Designing a minibinder against molybdenum cofactor guanylyltransferase

A histidine on one of the target's helices lies against a leucine and a phenylalanine of the starting binder. The target is molybdenum cofactor guanylyltransferase from Corynebacterium, and the binder is an 86-residue miniprotein that meets it with two helices. All structures and shifts in binding described here are predictions, not measurements.

Target sequence: MPGTESFATPDTDFRCDAIVLAGGESRRMGADKAQVRIGEHTMIDLCLAELQTQPTVGRVVVVTPKDLSVPPSVCVTCESPPYGGPVAGIEAGLASLQATDADARSFSTENDFVFVTAVDAPFTSRLLEALWHKWQQIDLEVETTSQSTGVVVVDGEPLCALWRKGELARALQRLPSTRNVSVRRLIREASATPIQLTSAKQHWCAQDYDTPADVAQLRARLLGDVAAE

Starting binder: GLSGPPAERARQYRIMRLLRGLITFTQSDLRDAQEDLARAQYIKARTGSRRVKQKNSDIIAFSRKAIAMLEAEIAYFKRRLAEAAQ

Backbone model:
């Protein structure tokens, strides 16, 4: 007989919004990273398609000073003035999500998570399930420890992180400025001892594509060529 | 077995469900890491490319560390599950 109290399920209730940093140009490629072409698609198209395959992802905000073609369900924003660095971009992305909440006049609980990623690592959303399971482990252990965190970060990958939305907002507010600030600095504001995830999949899923050689490897992998290169 | 007041039994059930889910997921991640290790070993053994050899050596090293960590996590979750069932 089931009890009168509700039971949390570990998998189907997880929801997050996503902030995708897509601004900036690669010195090594000399071009806008978001618009690098992989066959008929751009890097941003690939990143957004990957996010769309994740049923747990709700709203997606792309942060860029550029005029990018994105699906109508995707919001685009930018820090003002542009080119403020990644933390200013995260702040602008979060503000866009919060403005949409106010416009809908909806009430949401503090069950909200935000996935923070970058366009040059387009497969990071495949790590969302692992990030969520790490959060479940943390929540389980809060009963036996006093430690808490606002963020789980894939080890060595500061732009592959699952944040509690409220803790992200508070960490941004603690910074004297969000401009020209590293993401590692933002993470330190949210957690004295940041929780790192090491996942079997991260060597593939968190790979960034920053050089022409990296892009050539990606083209070969996605377009049917499995060349040893 | 599970015992105690109804609210405590509901909490115990919730914890046990979370632990079972964590075990199942971690076992799947372990299988993926073992497959990645085997694939990287196979490619490294067959390639003449120094670059491909080095790439797969890095994957082998990472996969071995991930396997050890995942095995330790599974053992921990199973111990916690056994404790929660008492």
């Amino acid at each position: 007989m089931p009890g009168t109290e509700s039971f949390a399920t570990p998998d189907t209730d997880f929801r997050c919004d996503a902030i995708v940093l897509a601004g900036g140009e690669s010195r090594r490629m000399g071009a806008d990273k978001a618009q690098v072409r992989i066959g008929e698609h751009t890097m941003i198209d690939l990143c957004l398609a990957e996010l769309q395959t994740q049923p747990t992802v709700g709203r997606v905000v792309v942060v860029t000073p550029k005029d990018l073609s994105v699906p109508p369900s995707v919001c685009v924003t930018c820090e003002s003035p542009p080119y403020g660095g990644p933390v200013a971009g995260i702040e602008a992305g979060l503000a866009s999500l919060q403005a949409t909440d106010a416009d809908a006049r909806s009430f949401s609980t503090e069950n909200d998570f935000v996935f923070v990623t970058a366009v040059d690592a387009p497969f990071t959303s495949r790590l969302l399930e692992a990030l969520w399971h790490k959060w479940q482990q943390i929540d389980l252990e809060v009963e036996t420890t006093s430690q808490s965190t606002g963020v789980v970060v894939v080890d060595g990958e500061p732009l592959c992180a699952l944040w509690r939305k409220g803790e992200l907002a508070r960490a941004l507010q603690r910074l004297p400025s969000t401009r020209n600030v590293s993401v590692r600095r933002l993470i330190r504001e949210a957690s004295a001892t940041p929780i790192q995830l090491t996942s079997a999949k991260q060597h593939w899923c968190a790979q960034d594509y920053d050089t022409p050689a990296d892009v050539a490897q990606l083209r070969a992998r996605l377009l049917g060529d499995v060349a040893a290169e | 077995g599970l015992s105690g007041p109804p609210a405590e039994r509901a909490r115990q059930y919730r914890i046990m469900r979370l632990l079972r889910g964590l075990i199942t997921f971690t076992q799947s991640d372990l299988r993926d890491a073992q497959e990645d290790l085997a694939r990287a070993q196979y490619i490294k053994a067959r390639t003449g490319s120094r670059r491909v050899k080095q790439k797969n050596s890095d994957i082998i090293a990472f996969s071995r560390k991930a396997i050890a960590m995942l095995e330790a996590e599974i053992a921990y979750f199973k111990r916690r599950l056994a404790e929660a069932a008492q």

Each variant is made from the template, the best design so far. Changes are always in the binder.

Variant 1. With R14A and D36N, the binder is predicted to perform worse than the template. Both positions are on helix 1, where R14 grazes target F7 and D36 rests against target H203. Two charges are removed, and the variant cannot be placed reliably on the target, so neither change can be singled out. The starting design remains the template.

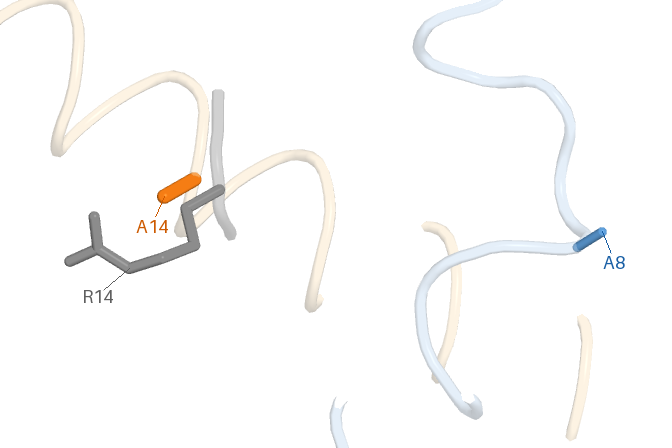
R14A near target A8, with the old side chain in gray, the new one in orange and the target in blue. Dashes in these pictures mark polar contacts in a single prediction; the description keeps to bonds found in a majority of the models.

Variant 2. With E73K, binding is expected to increase greatly. On helix 2, E73 only brushes target K134, and K73 puts a like charge near it, which does not explain a gain. However, the binder shifts: its D29 hydrogen-bonds to target Q202, and its D36 meets target S199 and hydrogen-bonds to the backbone of target A200. These contacts may outweigh those lost between binder R11, F62 and M69 and target E143, Q202 and T198, respectively. E73K enters the template.

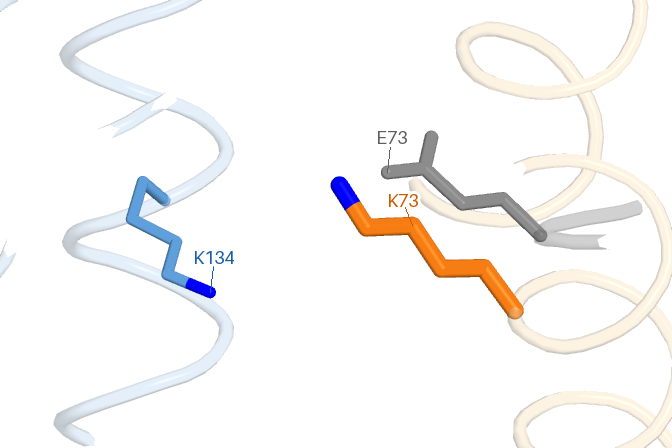
E73K beside target K134.

Variant 3. Predicted affinity after A72G and Y76H is about unchanged. Position 72 on helix 2 has no lasting target contact as either residue. Y76 lies against target E141 and hydrogen-bonds to it, and histidine keeps that bond, perhaps enough to stand in for tyrosine. Neither change is kept.

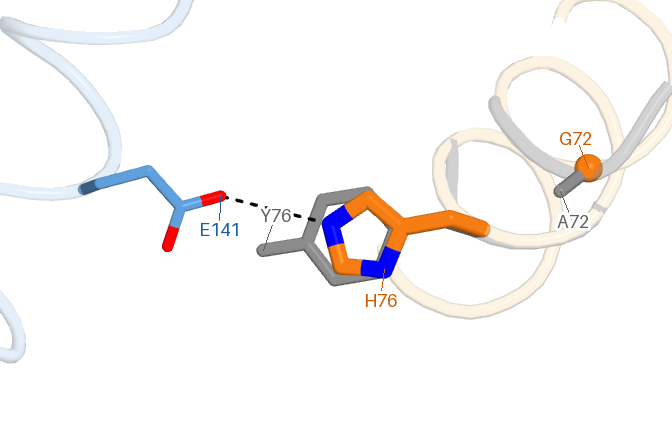
Y76H and A72G, with target E141.

Variant 4. Taken together, L18E, F25L and F77L appear to disfavor modelled binding strongly. In the template, L18 touches target P10, F25 covers target E129, A130 and H133, and F77 on helix 2 leans on target Q137. No dependable arrangement emerges for the variant. Shrinking two aromatic side chains while charging a leucine site plausibly removes too much nonpolar surface.

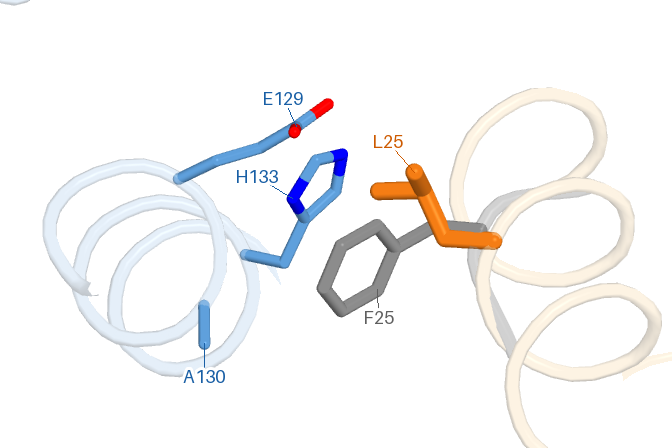
F25L overlaid on the template's pose, with target E129, A130 and H133.

Variant 5. With K65G and Y76H, computed binding is essentially unaffected. Position 65 on helix 2 does not engage the target before or after. H76 now only skims target E141, suggesting that the tyrosine's hydrogen bond contributes little. The template stands.

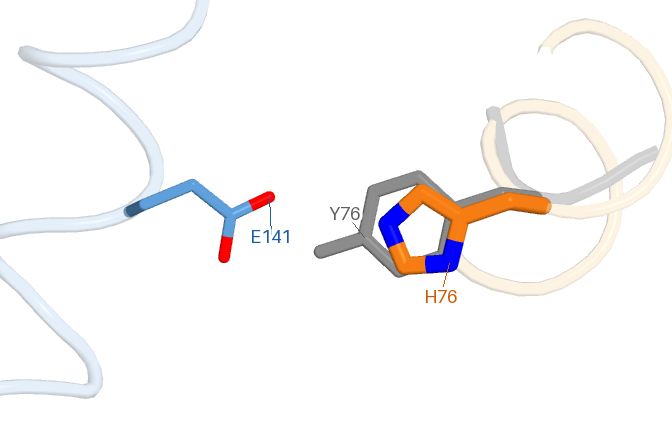
Y76H beside target E141.

Variant 6. The variant carrying R20E and F77V is predicted to perform far worse than the template. R20 on helix 1 has no stable target partner, whereas F77 rests on target Q137. The variant's placement is too uncertain to read new contacts. Losing the ring is a plausible cause, though the charge reversal may also matter.

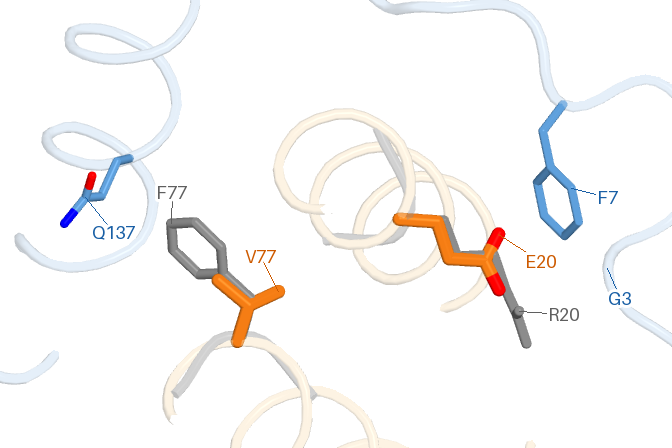
F77V and R20E overlaid on the template's pose, with target G3, F7 and Q137.

Variant 7. With Y76H alone, binding is expected to stay level with the template. The hydrogen bond to target E141 fades to a light touch, while binder R11 regains its salt bridge to target E143 and binder L18 reaches target L140. Either these compensate or the tyrosine adds little. The template keeps Y76.

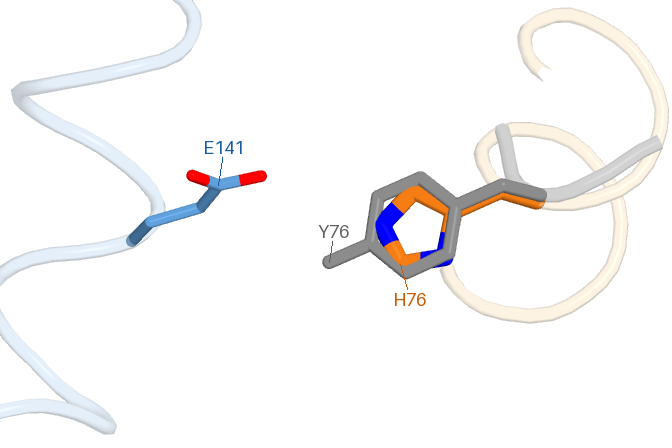
The single change Y76H, with target E141.

Variant 8. Predicted affinity after Q12R and D29N is improved. On helix 1, position 12 stays free of the target, and position 29 trades its hydrogen bond to target Q202 for faint contact with target T198 and Q202. Binder R11 forms its salt bridge to target E143. Both changes make the binder more positive, which may suit the site's acidic residues, but their effects are not separated. Both enter the template.

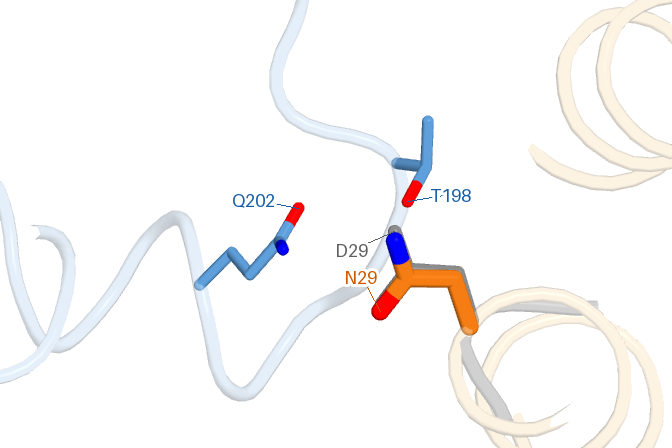
D29N with target T198 and Q202.

Variant 9. As a group, F25M, F62H and F77S appear to weaken predicted binding sharply. M25 holds target E129 and H133 but loses A130. On helix 2, position 62 exchanges packing against target T198 and H203 for a hydrogen bond to H203, S77 lets go of target Q137, and R80 leaves target L140. The new bond probably cannot repay the packing of three phenylalanines.

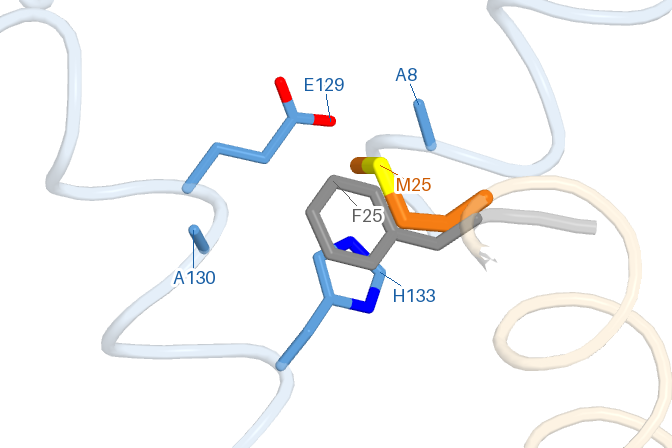
F25M with target A8, E129, A130 and H133.

Variant 10. With L22H, F25I and R80N, computed binding suffers badly. Position 22 moves from target H133 and Q137 to H133 and Q136. I25 retains only target H133 of the ring's former partners, and the shorter N80 loses target L140. Binder L18 also leaves target Q136. Thinner packing along both helices is the likely cost.

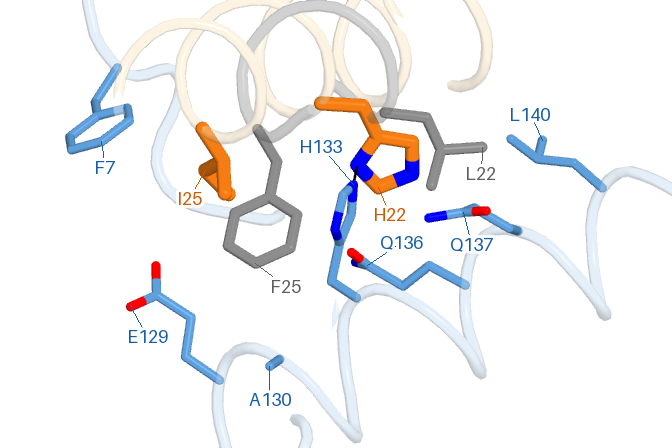
L22H and F25I, with target residues including E129, A130, H133, Q136 and Q137.

Variant 11. The D32T variant is predicted to perform far worse than the template. D32 on helix 1 forms a salt bridge with target K201, which neutral threonine cannot make. The binder shifts, leaving T32 just grazing target S73, and binder R11, L18 and D36 lose contacts with target E143, Q136 and S199, respectively. This isolated change suggests that the aspartate helps position the whole helix.

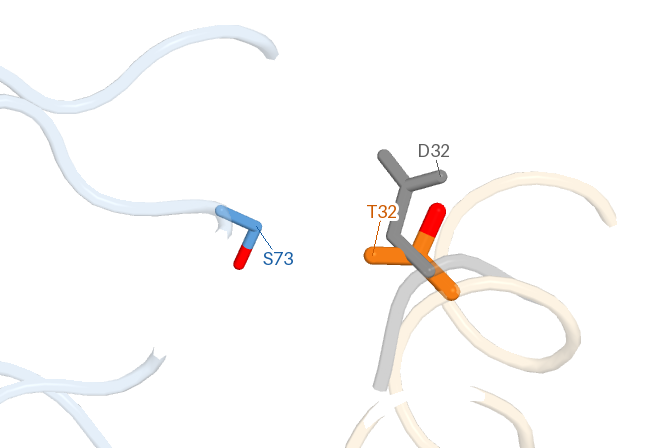
D32T near target S73, with the old binder overlaid on the new pose.

Variant 12. With F25N and D32N, binding is expected to decrease greatly. N25 hydrogen-bonds to target E129 and H133 but gives up the ring's broad coverage. N32 resembles aspartate in shape, yet lacks its charge and only brushes target S199 and K201. The binder moves, and its R80 leaves target L140. The new bonds seem a poor trade for a ring and a salt bridge.

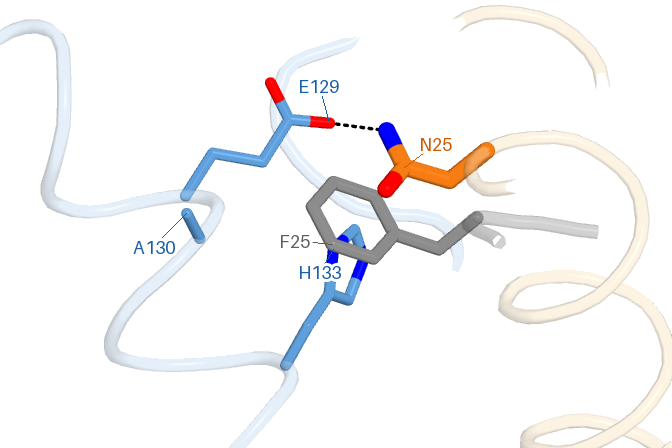
F25N with target E129, A130 and H133.

Variant 13. Predicted affinity after L22S and D36Y is much reduced. L22 sits against target H133 and Q137, whereas serine scarcely reaches H133. Y36 rests on target A200 without the aspartate's backbone hydrogen bond or its contact with target S199. Binder R80 also loses target L140. A new salt bridge from binder R17 to target D11 apparently fails to offset these losses.

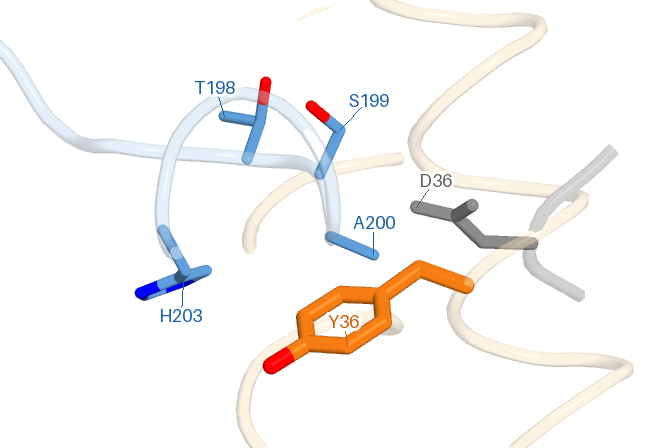
D36Y with target T198, S199, A200 and H203.

Variant 14. Together, A10P, R17E and L19A appear to favor modelled binding. Position 10, in the loop before helix 1, stays off the target. E17 gains a light touch on target F7, and A19 keeps little of the leucine's contact with target L140. The benefit may be indirect: binder R11 and R14 both form salt bridges to target D139, and R11 also hydrogen-bonds to its backbone. All three changes enter the template, with their individual roles unresolved.

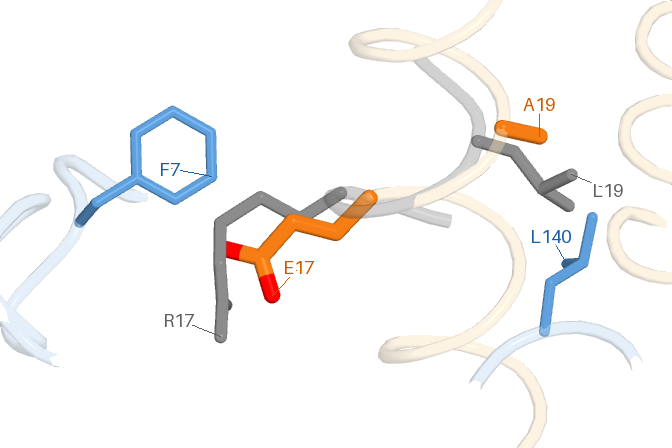
R17E and L19A, with target F7 and L140.

Variant 15. With F25H and Y76K, predicted binding suffers. H25 keeps target E129 and H133 but loses A130, while K76 replaces the tyrosine's contacts with a salt bridge to target E141. Binder R11 loses its bonds to target D139, and binder R80 loses its hydrogen bond to the backbone of target L140. These losses probably outweigh the new charge pair.

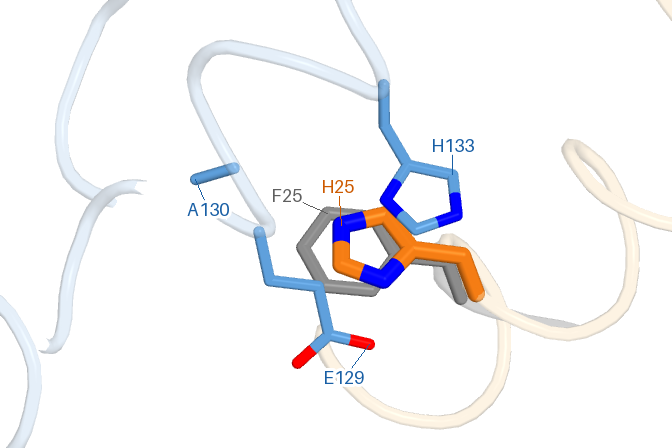
F25H with target E129, A130 and H133.

Variant 16. The variant with T24A and A33H is predicted to perform far worse than the template. On helix 1, T24 has no persistent target contact, and A33 lightly touches target T198 and S199. Histidine may be too bulky beside that loop, but without a trustworthy structure for the variant, the contacts cannot confirm this.

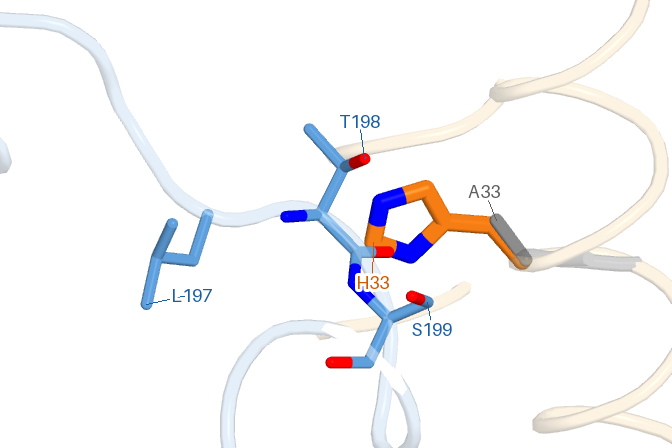
A33H overlaid on the template's pose, with target L197, T198 and S199.

Variant 17. With R11Y, Y13W and R14N, binding is expected to decrease. In the template, R11 pairs with target D139 and E143, R14 pairs with target D139, and Y13 skims target E5 and F7. None of the replacements holds a contact, the binder shifts, and its L18 leaves target D139. Removing two positive charges opposite an acidic patch is the likeliest explanation.

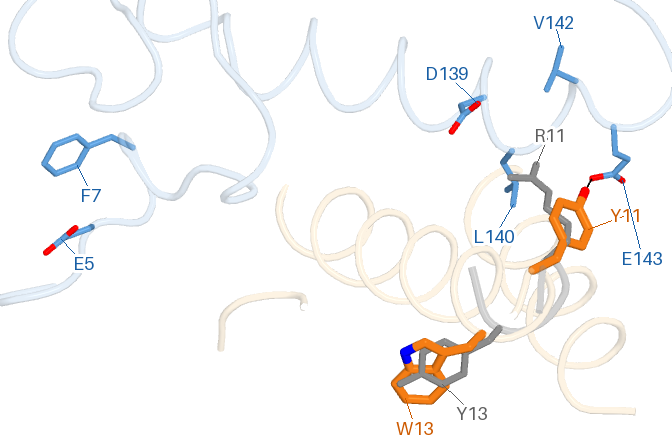
R11Y and Y13W, with target residues including E5, F7, D139 and E143.

The best design overall is variant 14, which carries A10P, Q12R, R17E, L19A, D29N and E73K. It is predicted to bind far better than the start, and its interface is modelled with confidence.

Final binder: GLSGPPAERPRRYRIMELARGLITFTQSNLRDAQEDLARAQYIKARTGSRRVKQKNSDIIAFSRKAIAMLEAKIAYFKRRLAEAAQ

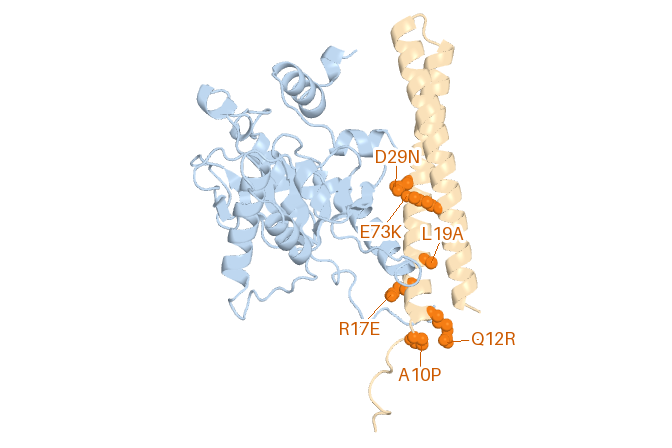
The final complex, with the target in pale blue, the binder in pale orange and side chains that differ from the start as orange spheres.

The predictions favor a binder with a nonpolar middle and charged anchors on either side. In the middle, binder I15, L18, L22, F25 and F77 cover the target helix from E129 to L140, with the long side chain of binder R80 also reaching L140. On one side, binder arginines 11 and 14 face the acidic patch of target D139 and E143. On the other, binder D32 pairs with target K201, binder D36 bonds to the backbone of target A200, and binder F62 lies on target T198 and H203.

Single changes support aspartate at binder position 32 and lysine at 73, the latter despite a neighboring like charge, while position 76 accepts tyrosine or histidine. Evidence elsewhere comes from combined changes and is less certain. It argues against replacing the binder's phenylalanines at 25 and 77 with smaller or polar residues, making 22 polar, adding bulk at 33 or 36, or removing the arginines at 11 and 14.